Nanobody design against a Deinococcus TlpA family protein disulfide reductase

This site on a TlpA family protein disulfide reductase from Deinococcus poses a mixed chemical problem. Aromatic, proline and aliphatic surfaces lie among lysines and arginines, so a binder has to cover nonpolar patches while accommodating the charges and polar groups around them. All structures and outcomes here are computed by a prediction model, and real binding may differ.

Target sequence: MTHFFKITVLMALSLLGSAQAQCCAPSPEVRATSAAPNTAGALNTRVQLTYGKTLTLNAYRGQPLVLAVFSTTCPSCITELKVLAQAQRAGVKVLLVSSQDTLPELTRFMQKQRLPFPVGRVPPEFVAGLNILMYPTVLVLDASGRVQERVQGALSAARLRTMLQAAR

Starting nanobody: QVQLVESGGGLVQPGGSLRLSCAASGSDFTFDLMGWYRQAPGEQRESVASMDSNGDTNYADSVKGRFTISRDNAKNTVALQMNSLKPEDTAVYYCHAARLRDLTLNQYWGQGTQVTVSS

Predicted structure:
């Protein structure tokens, strides 16, 4: 009785915690995208930047890139995104992308949080193709565009330093 | 070096109007974004209005319909027409500009101009 009661309570609390984790996970619309994992295909995606700009990740070839996948609806992303200023101070390019926020929402978010990075939209297939299960996810790409490191969730400055060394 | 200089702040009664202007110097390029932030005492700085080089605008919900942003890309100037001012609009207003160059976002800030809405 007591053991089954604890399991039932934990499952109910997990559902409430799942609602909080859903704020930091891909939306139902993004999760419904049935793209098979395809890192190379996902990295050829066109990124719609704010301010009317567009690029592909190929523009970063020849140098390392820190790529952060996030959502404006995930407040815990802010702490990890601010850690990325360390990479930019070290001369490493940083790009933020979202598959579920509009360009106006991204603009307001970056302005409110005073984040000094380019930001843009990617399609849901990007998230599915990289098998991203929670936000933020930080990827470090080397100069040839290969993913050398990834972290889903919490990111410390010390961890980021290690990830950046892997991309040298 | 890029400098942003605001003008047009001051004291105005509730329901009144002000026009803020900002001129950039030291740049030979068009900014990708120009806009306005504000900060009231004890509060975080917040975006008020912005306009990109294509003319697309973004406004804070609290100012929609009352404030109008405009810019002149050739002169690198931005203006904020503030109508129907309320005491809640009292803040230091900062000019802001941004440019994406060489895959890096460069940002520039003015020193701010005080707007006070009080009877």
């Amino acid at each position: 009785m007591t053991h089954f009661f604890k399991i039932t309570v934990l499952m109910a609390l997990s559902l409430l915690g799942s609602a909080q984790a859903q704020c930091c996970a891909p939306s139902p619309e993004v999760r419904a995208t049935s793209a098979a994992p395809n890192t190379a295909g996902a990295l050829n995606t066109r990124v719609q930047l704010t301010y009317g700009k567009t690029l592909t990740l190929n523009a970063y070839r020849g140098q390392p890139l820190v790529l952060a996948v996030f959502s404006t609806t995930c407040p815990s992303c802010i702490t990890e995104l601010k850690v990325l200023a360390q990479a930019q101070r070290a001369g490493v390019k940083v790009l933020l992308v979202s598959s579920q926020d509009t360009l106006p929402e991204l603009t307001r978010f970056m302005q409110k949080q005073r984040l000094p990075f380019p930001v843009g939209r990617v399609p849901p297939e990007f998230v599915a193709g990289l098998n991203i299960l929670m936000y933020p996810t930080v990827l470090v790409l080397d100069a040839s565009g290969r993913v050398q490191e990834r972290v889903q969730g919490a990111l410390s400055a010390a961890r980021l330093r290690t990830m950046l060394q892997a991309a040298r | 070096q890029v400098q942003l200089v605001e003008s047009g702040g001051g004291l105005v009664q509730p329901g009144g109007s002000l026009r803020l202007s900002c001129a950039a110097s030291g740049s030979d390029f068009t900014f990708d974004l120009m806009g306005w932030y504000r900060q009231a005492p004890g509060e975080q700085r917040e975006s008020v209005a912005s306009m990109d080089s294509n003319g697309d605008t973004n406004y804070a919900d609290s100012v929609k319909g009352r404030f109008t942003i405009s810019r002149d890309n050739a002169k690198n100037t931005v203006a904020l027409q503030m109508n129907s001012l309320k005491p809640e609009d009292t803040a230091v207003y900062y000019c802001h500009a941004a440019r994406l160059r060489d895959l890096t976002l460069n940002q520039y800030w003015g020193q701010g101009t005080q707007v006070t809405v009080s009877s």

Numbering runs sequentially along each chain and follows no antibody scheme. All substitutions are in the binder. At the start, its CDR1 lies against the target's Tyr51 and Lys53, and its CDR2 and framework reach the helix bearing the target's Arg108 and Gln111. CDR3 meets the target's Tyr60, Lys93, Phe117 and Pro118.

1. L33F in CDR1 and D52N in CDR2 are together favored by the calculation, and the pair becomes the running best. The larger Phe33 keeps leucine's packing on the target's Tyr51 and also reaches its Thr107. Asn52 stays against Tyr51 and adds a hydrogen bond to the target's Thr50 backbone, while the binder's Asn54 gains one to the target's Gly52 backbone. A neutral amide can donate to backbone carbonyls where aspartate cannot, which may help, but neither substitution is tested alone.

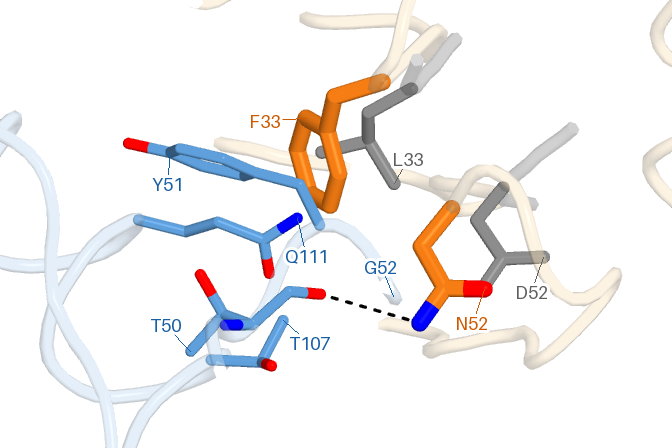
L33F and D52N near the target's Thr50, Tyr51, Gly52 and Thr107, with old side chains gray, new ones orange and target residues blue. Here and below, any dashes link polar atoms that lie close in one sampled model; only those that persist from model to model count as bonds in the text.

2. N58I in CDR2 with L100G in CDR3 is strongly disfavored by the calculation. Beforehand, Asn58 rests on the target's Thr107 and Arg108, and Leu100 on its Pro118. The variant cannot be placed with confidence, so its contacts are unknown. Glycine removes a nonpolar side chain and may loosen CDR3, though the branched isoleucine could also contribute.

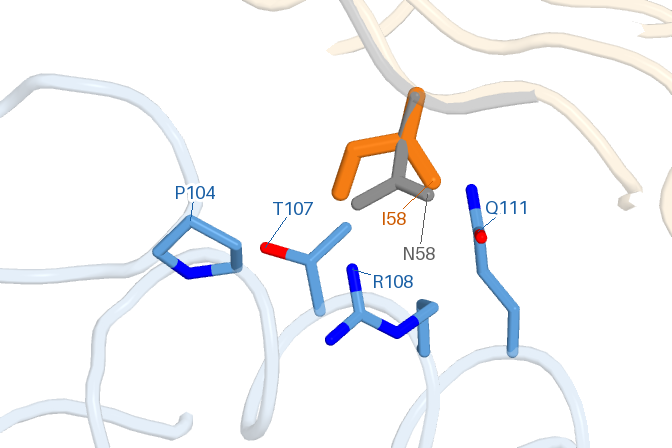
N58I laid onto the earlier design's pose, beside the target's Pro104, Thr107, Arg108 and Gln111.

3. Combining F33L with L103S in CDR3 gives a design that the calculation heavily disfavors. Leu33 still touches the target's Tyr51 but no longer its Thr107. The small, polar Ser103 keeps the target's Tyr60 and loses its Ala59. Nonpolar contact shrinks in two places, and this trial cannot say which matters.

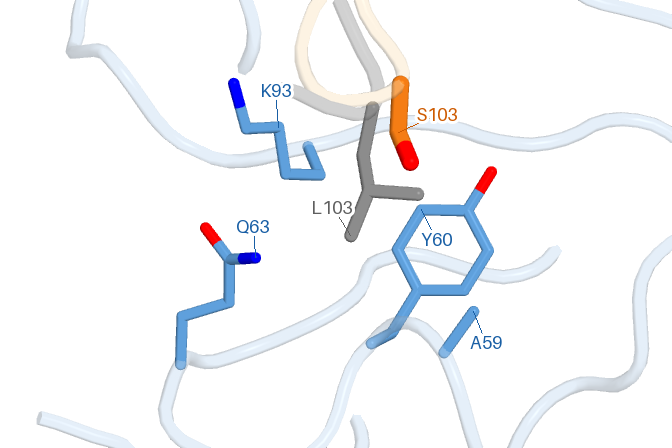
L103S with the target's Ala59, Tyr60, Gln63 and Lys93.

4. N58L with L100W is strongly disfavored. No reliable complex emerges to show what replaces the contacts of Asn58 with the target's Thr107 and Arg108, or of Leu100 with its Pro118. Tryptophan may be too bulky for its place, but two simultaneous substitutions leave the cause open.

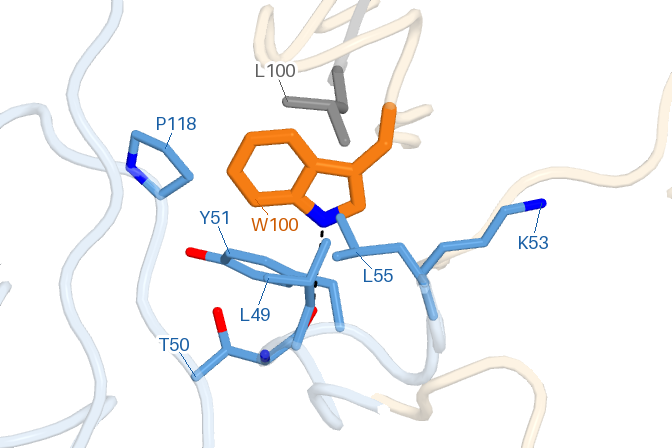
L100W among the target's Leu49, Tyr51, Lys53, Leu55 and Pro118.

5. The calculation disfavors S53E in CDR2 paired with T104A in CDR3. Glu53 forms a salt bridge with the target's Lys53, in place of serine's hydrogen bonds to the target's Tyr51 backbone. Ala104 has no hydroxyl to bond with the target's Lys93 and only grazes it. The binder's Leu100 gains contact with Tyr51, but its Asn52 loses the bond to the target's Thr50 and its Asn54 stops packing on the target's Gly52. An exposed salt bridge apparently does not repay these losses.

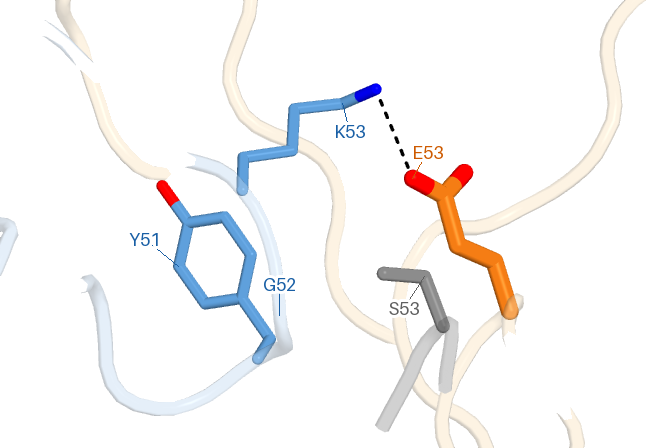
S53E next to the target's Tyr51, Gly52 and Lys53.

6. L103G alone is neither favored nor disfavored, and the running best stays. Leucine packs on the target's Ala59 and Tyr60, whereas glycine only brushes its Tyr60, Lys93 and Pro118. The leucine therefore seems to add little in this pose. That shifts suspicion in trial 3 toward F33L, although serine may carry a cost of its own.

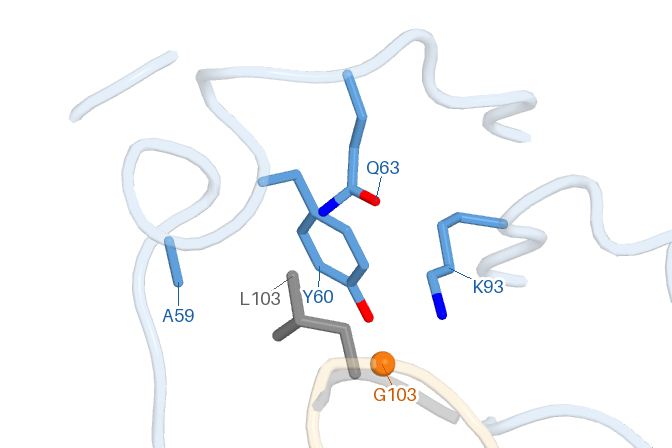
L103G near the target's Ala59, Tyr60 and Lys93.

7. F33L together with T104N is disfavored by the calculation. Leu33 again holds the target's Tyr51 without reaching its Thr107. Asn104, although polar, does not reproduce threonine's hydrogen bond to the target's Lys93 and makes only marginal contact. Both returns to Leu33 fare poorly, but each comes with a second substitution.

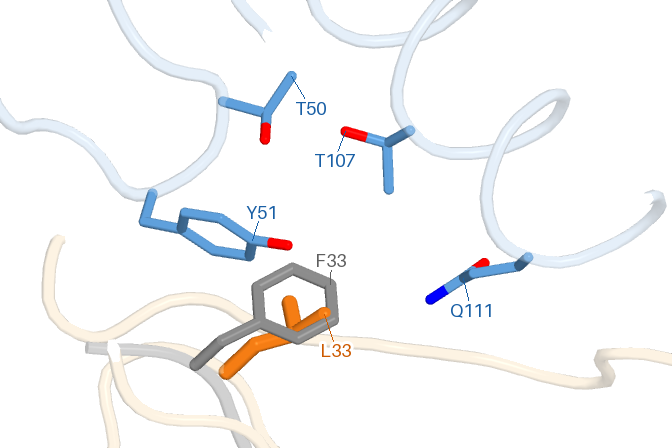
F33L beside the target's Thr50, Tyr51, Thr107 and Gln111.

8. N58L on its own is favored and joins the running best. Leu58 packs on the same target residues as asparagine, Thr107 and Arg108. A nonpolar side chain plausibly suits the threonine methyl and the arginine's aliphatic stem better than an amide does. Since N58L helps here, the failure in trial 4 points to L100W.

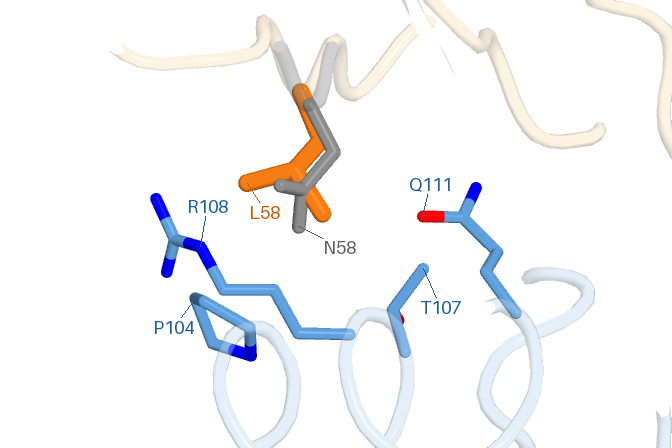
N58L against the target's Pro104, Thr107, Arg108 and Gln111.

9. With T104I, the calculation shows no clear preference, so threonine is retained. Isoleucine trades the hydrogen bond to the target's Lys93 for packing against that lysine. The bond thus appears replaceable. Both of these branched residues keep real contact with Lys93, unlike the alanine and asparagine tried earlier.

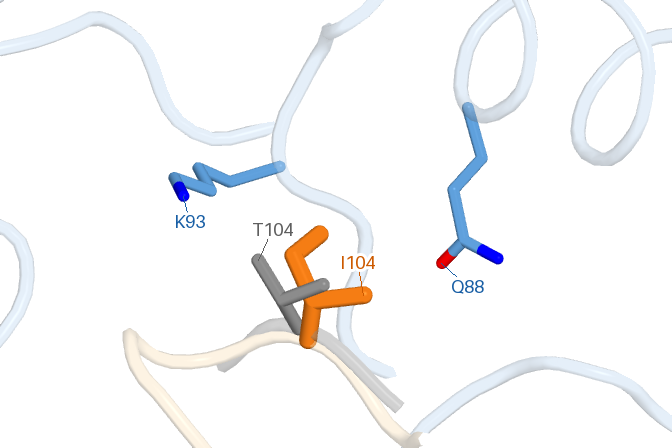
T104I with the target's Gln88 and Lys93.

10. S50R in CDR2 is strongly disfavored by the calculation. Ser50 hydrogen-bonds to the target's Gln111, while the much longer arginine bonds to the target's Thr50 backbone instead. The binder's Phe33, Asn52 and Ser53 lose contacts with the target's Thr107, Gly52 and Tyr51, respectively. This spread suggests that arginine does not fit and displaces its neighbors.

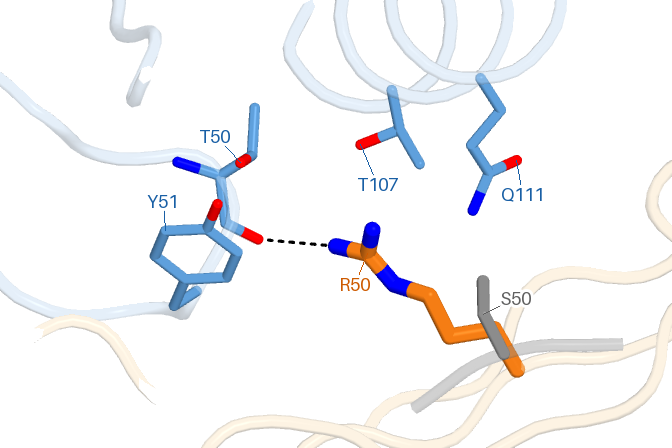
S50R among the target's Thr50, Tyr51, Thr107 and Gln111.

11. The calculation sharply disfavors S50D combined with D102E in CDR3. Asp50 keeps the hydrogen bond to the target's Gln111, and Glu102 keeps the backbone bond to its Lys93. The binder's Tyr37 and Leu58 even gain contacts, with the target's Gln111 and Pro104. However, Phe33 leaves the target's Thr107, and Asn52 leaves its Thr50 and Gly52. Position 50 may tolerate charge or extra size poorly, though D102E could share the blame.

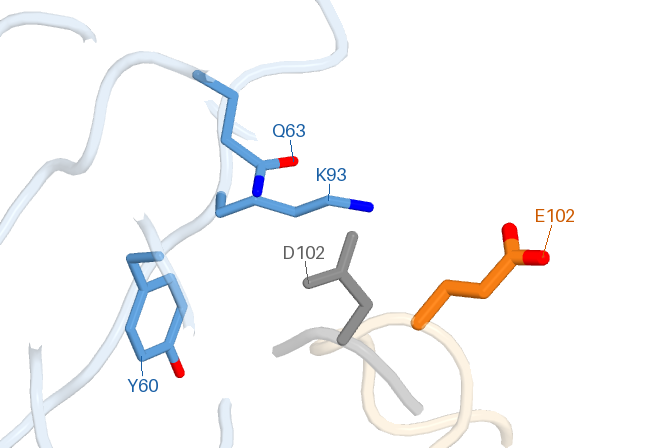
D102E near the target's Tyr60, Gln63 and Lys93.

12. F33N with L100I is favored, and both substitutions enter the running best. Asn33 keeps the target's Tyr51 and gives up its Thr107, so that contact is dispensable here and cannot by itself explain the Leu33 results. Ile100 stays on Tyr51, leaves the target's Pro118 and makes a backbone hydrogen bond to its Lys53. The binder's Leu103 now reaches the target's Leu55 and Leu95, and its Leu105 reaches the target's Met110. Meanwhile, the binder's Asp32 loses Tyr51, and Asn52 loses the target's Thr50 and Gly52. Better seating of CDR3 on nonpolar surface may outweigh those losses, but the credit belongs to the pair.

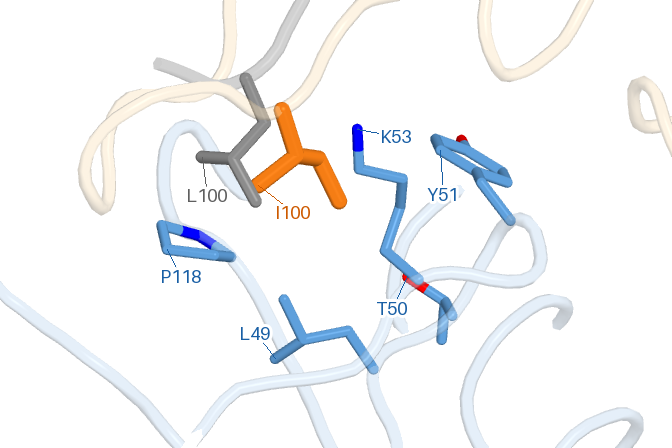
L100I beside the target's Leu49, Tyr51, Lys53 and Pro118.

13. D102T and L105I, both in CDR3, are strongly disfavored as a pair. Asp102 has a salt bridge and a backbone bond to the target's Lys93, and the uncharged threonine loses both, moving to the target's Ala59 and Tyr60. Ile105 keeps the target's Met110 and Phe117 but exchanges its Pro116 for Pro118. The binder's Leu58 picks up the target's Pro104, yet Leu103 loses the target's Leu55 and Leu95, and Thr104 loses its bond to Lys93. The loop seems to slip from its seat.

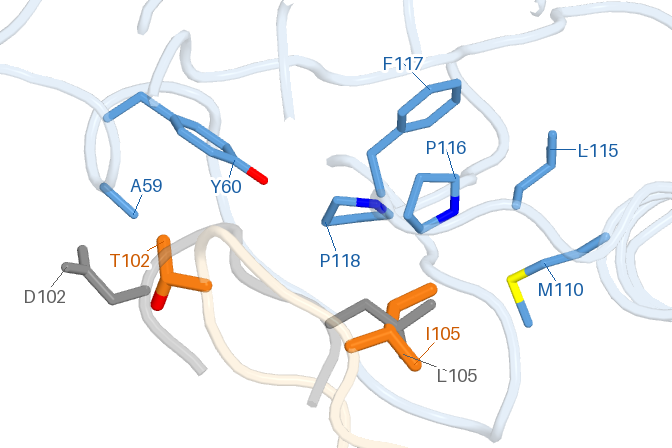
L105I and D102T with the target's Ala59, Tyr60, Met110, Pro116, Phe117 and Pro118.

14. D102E with L105K is heavily disfavored by the calculation, and no trustworthy pose is found. Lysine puts a charge where Leu105 packs on the target's Met110, Pro116 and Phe117, which is probably costly. Glutamate keeps the charge that Asp102 offers the target's Lys93 but lengthens its reach, and its share of the effect is unknown.

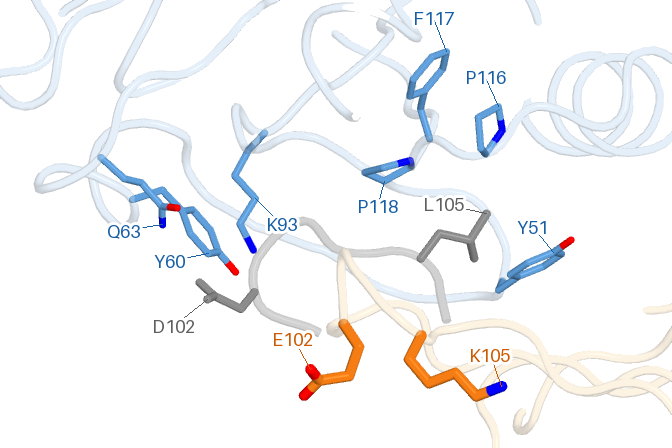
L105K and D102E laid onto the earlier design's pose, near the target's Tyr60, Lys93, Pro116, Phe117 and Pro118.

15. D32G in CDR1 with D102G is disfavored. Gly32 loses the salt bridge to the target's Lys53 and just skims its Tyr51. Gly102 retains the backbone bond to the target's Lys93, but the salt bridge there is gone too. The binder's Leu103 and Leu105 also lose the target's Leu55 and Met110, respectively. Lost charge pairing and added flexibility are both plausible causes.

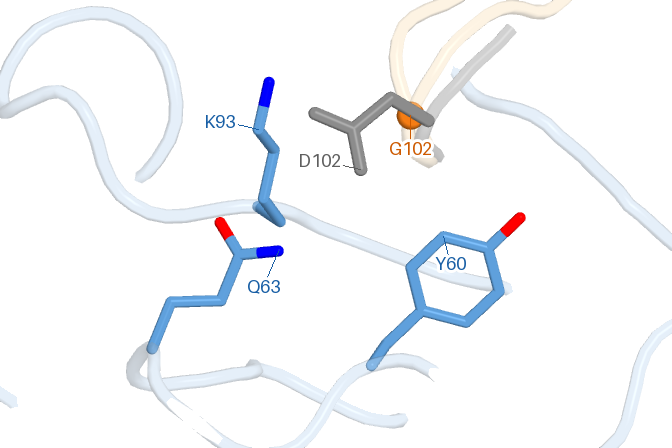
D102G with the target's Tyr60, Gln63 and Lys93.

The best design overall comes from trial 12 and carries L33N, D52N, N58L and L100I relative to the start. The calculation strongly favors it over the starting nanobody, and its interface is predicted with confidence.

Final nanobody: QVQLVESGGGLVQPGGSLRLSCAASGSDFTFDNMGWYRQAPGEQRESVASMNSNGDTLYADSVKGRFTISRDNAKNTVALQMNSLKPEDTAVYYCHAARIRDLTLNQYWGQGTQVTVSS

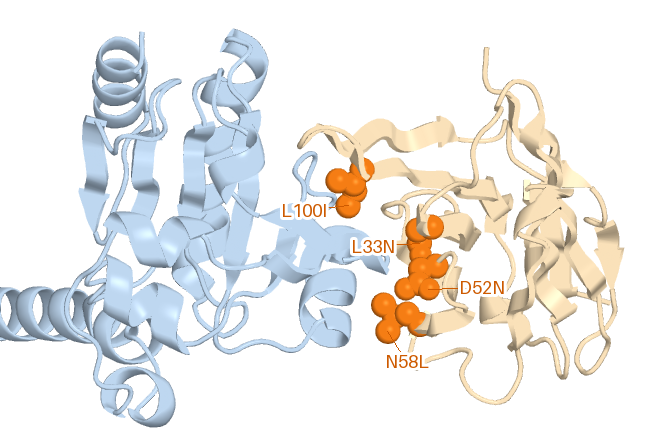
The whole final complex, with the target pale blue, the binder pale orange and side chains that differ from the start as orange spheres.

Against this target, the predictions favor a CDR3 that lays medium-sized aliphatic residues on the nonpolar surface. Ile100 sits on the target's Tyr51, which the binder's Asn33, Asn52 and Ala98 also surround. Leu105 covers the target's Met110, Pro116 and Phe117. Leu103 lies among the target's Leu55, Tyr60, Leu65 and Leu95, although it was dispensable in an earlier pose. Outside CDR3, leucine at binder position 58 is favored against the target's Thr107 and Arg108.

For the polar contacts, the predictions favor keeping aspartates at binder positions 32 and 102, opposite the target's Lys53 and Lys93. They also favor a small, neutral serine at 50, which joins the framework's Ser47 in bonding to the target's Gln111. Position 104 accepts threonine or isoleucine against Lys93.

The clearest things to avoid are arginine at binder position 50 and tryptophan at 100. Evidence from paired substitutions also argues against leucine at 33, aspartate at 50, glycine at 100, lysine at 105, and trading the backbone bonds of the binder's Ser53 for an exposed salt bridge.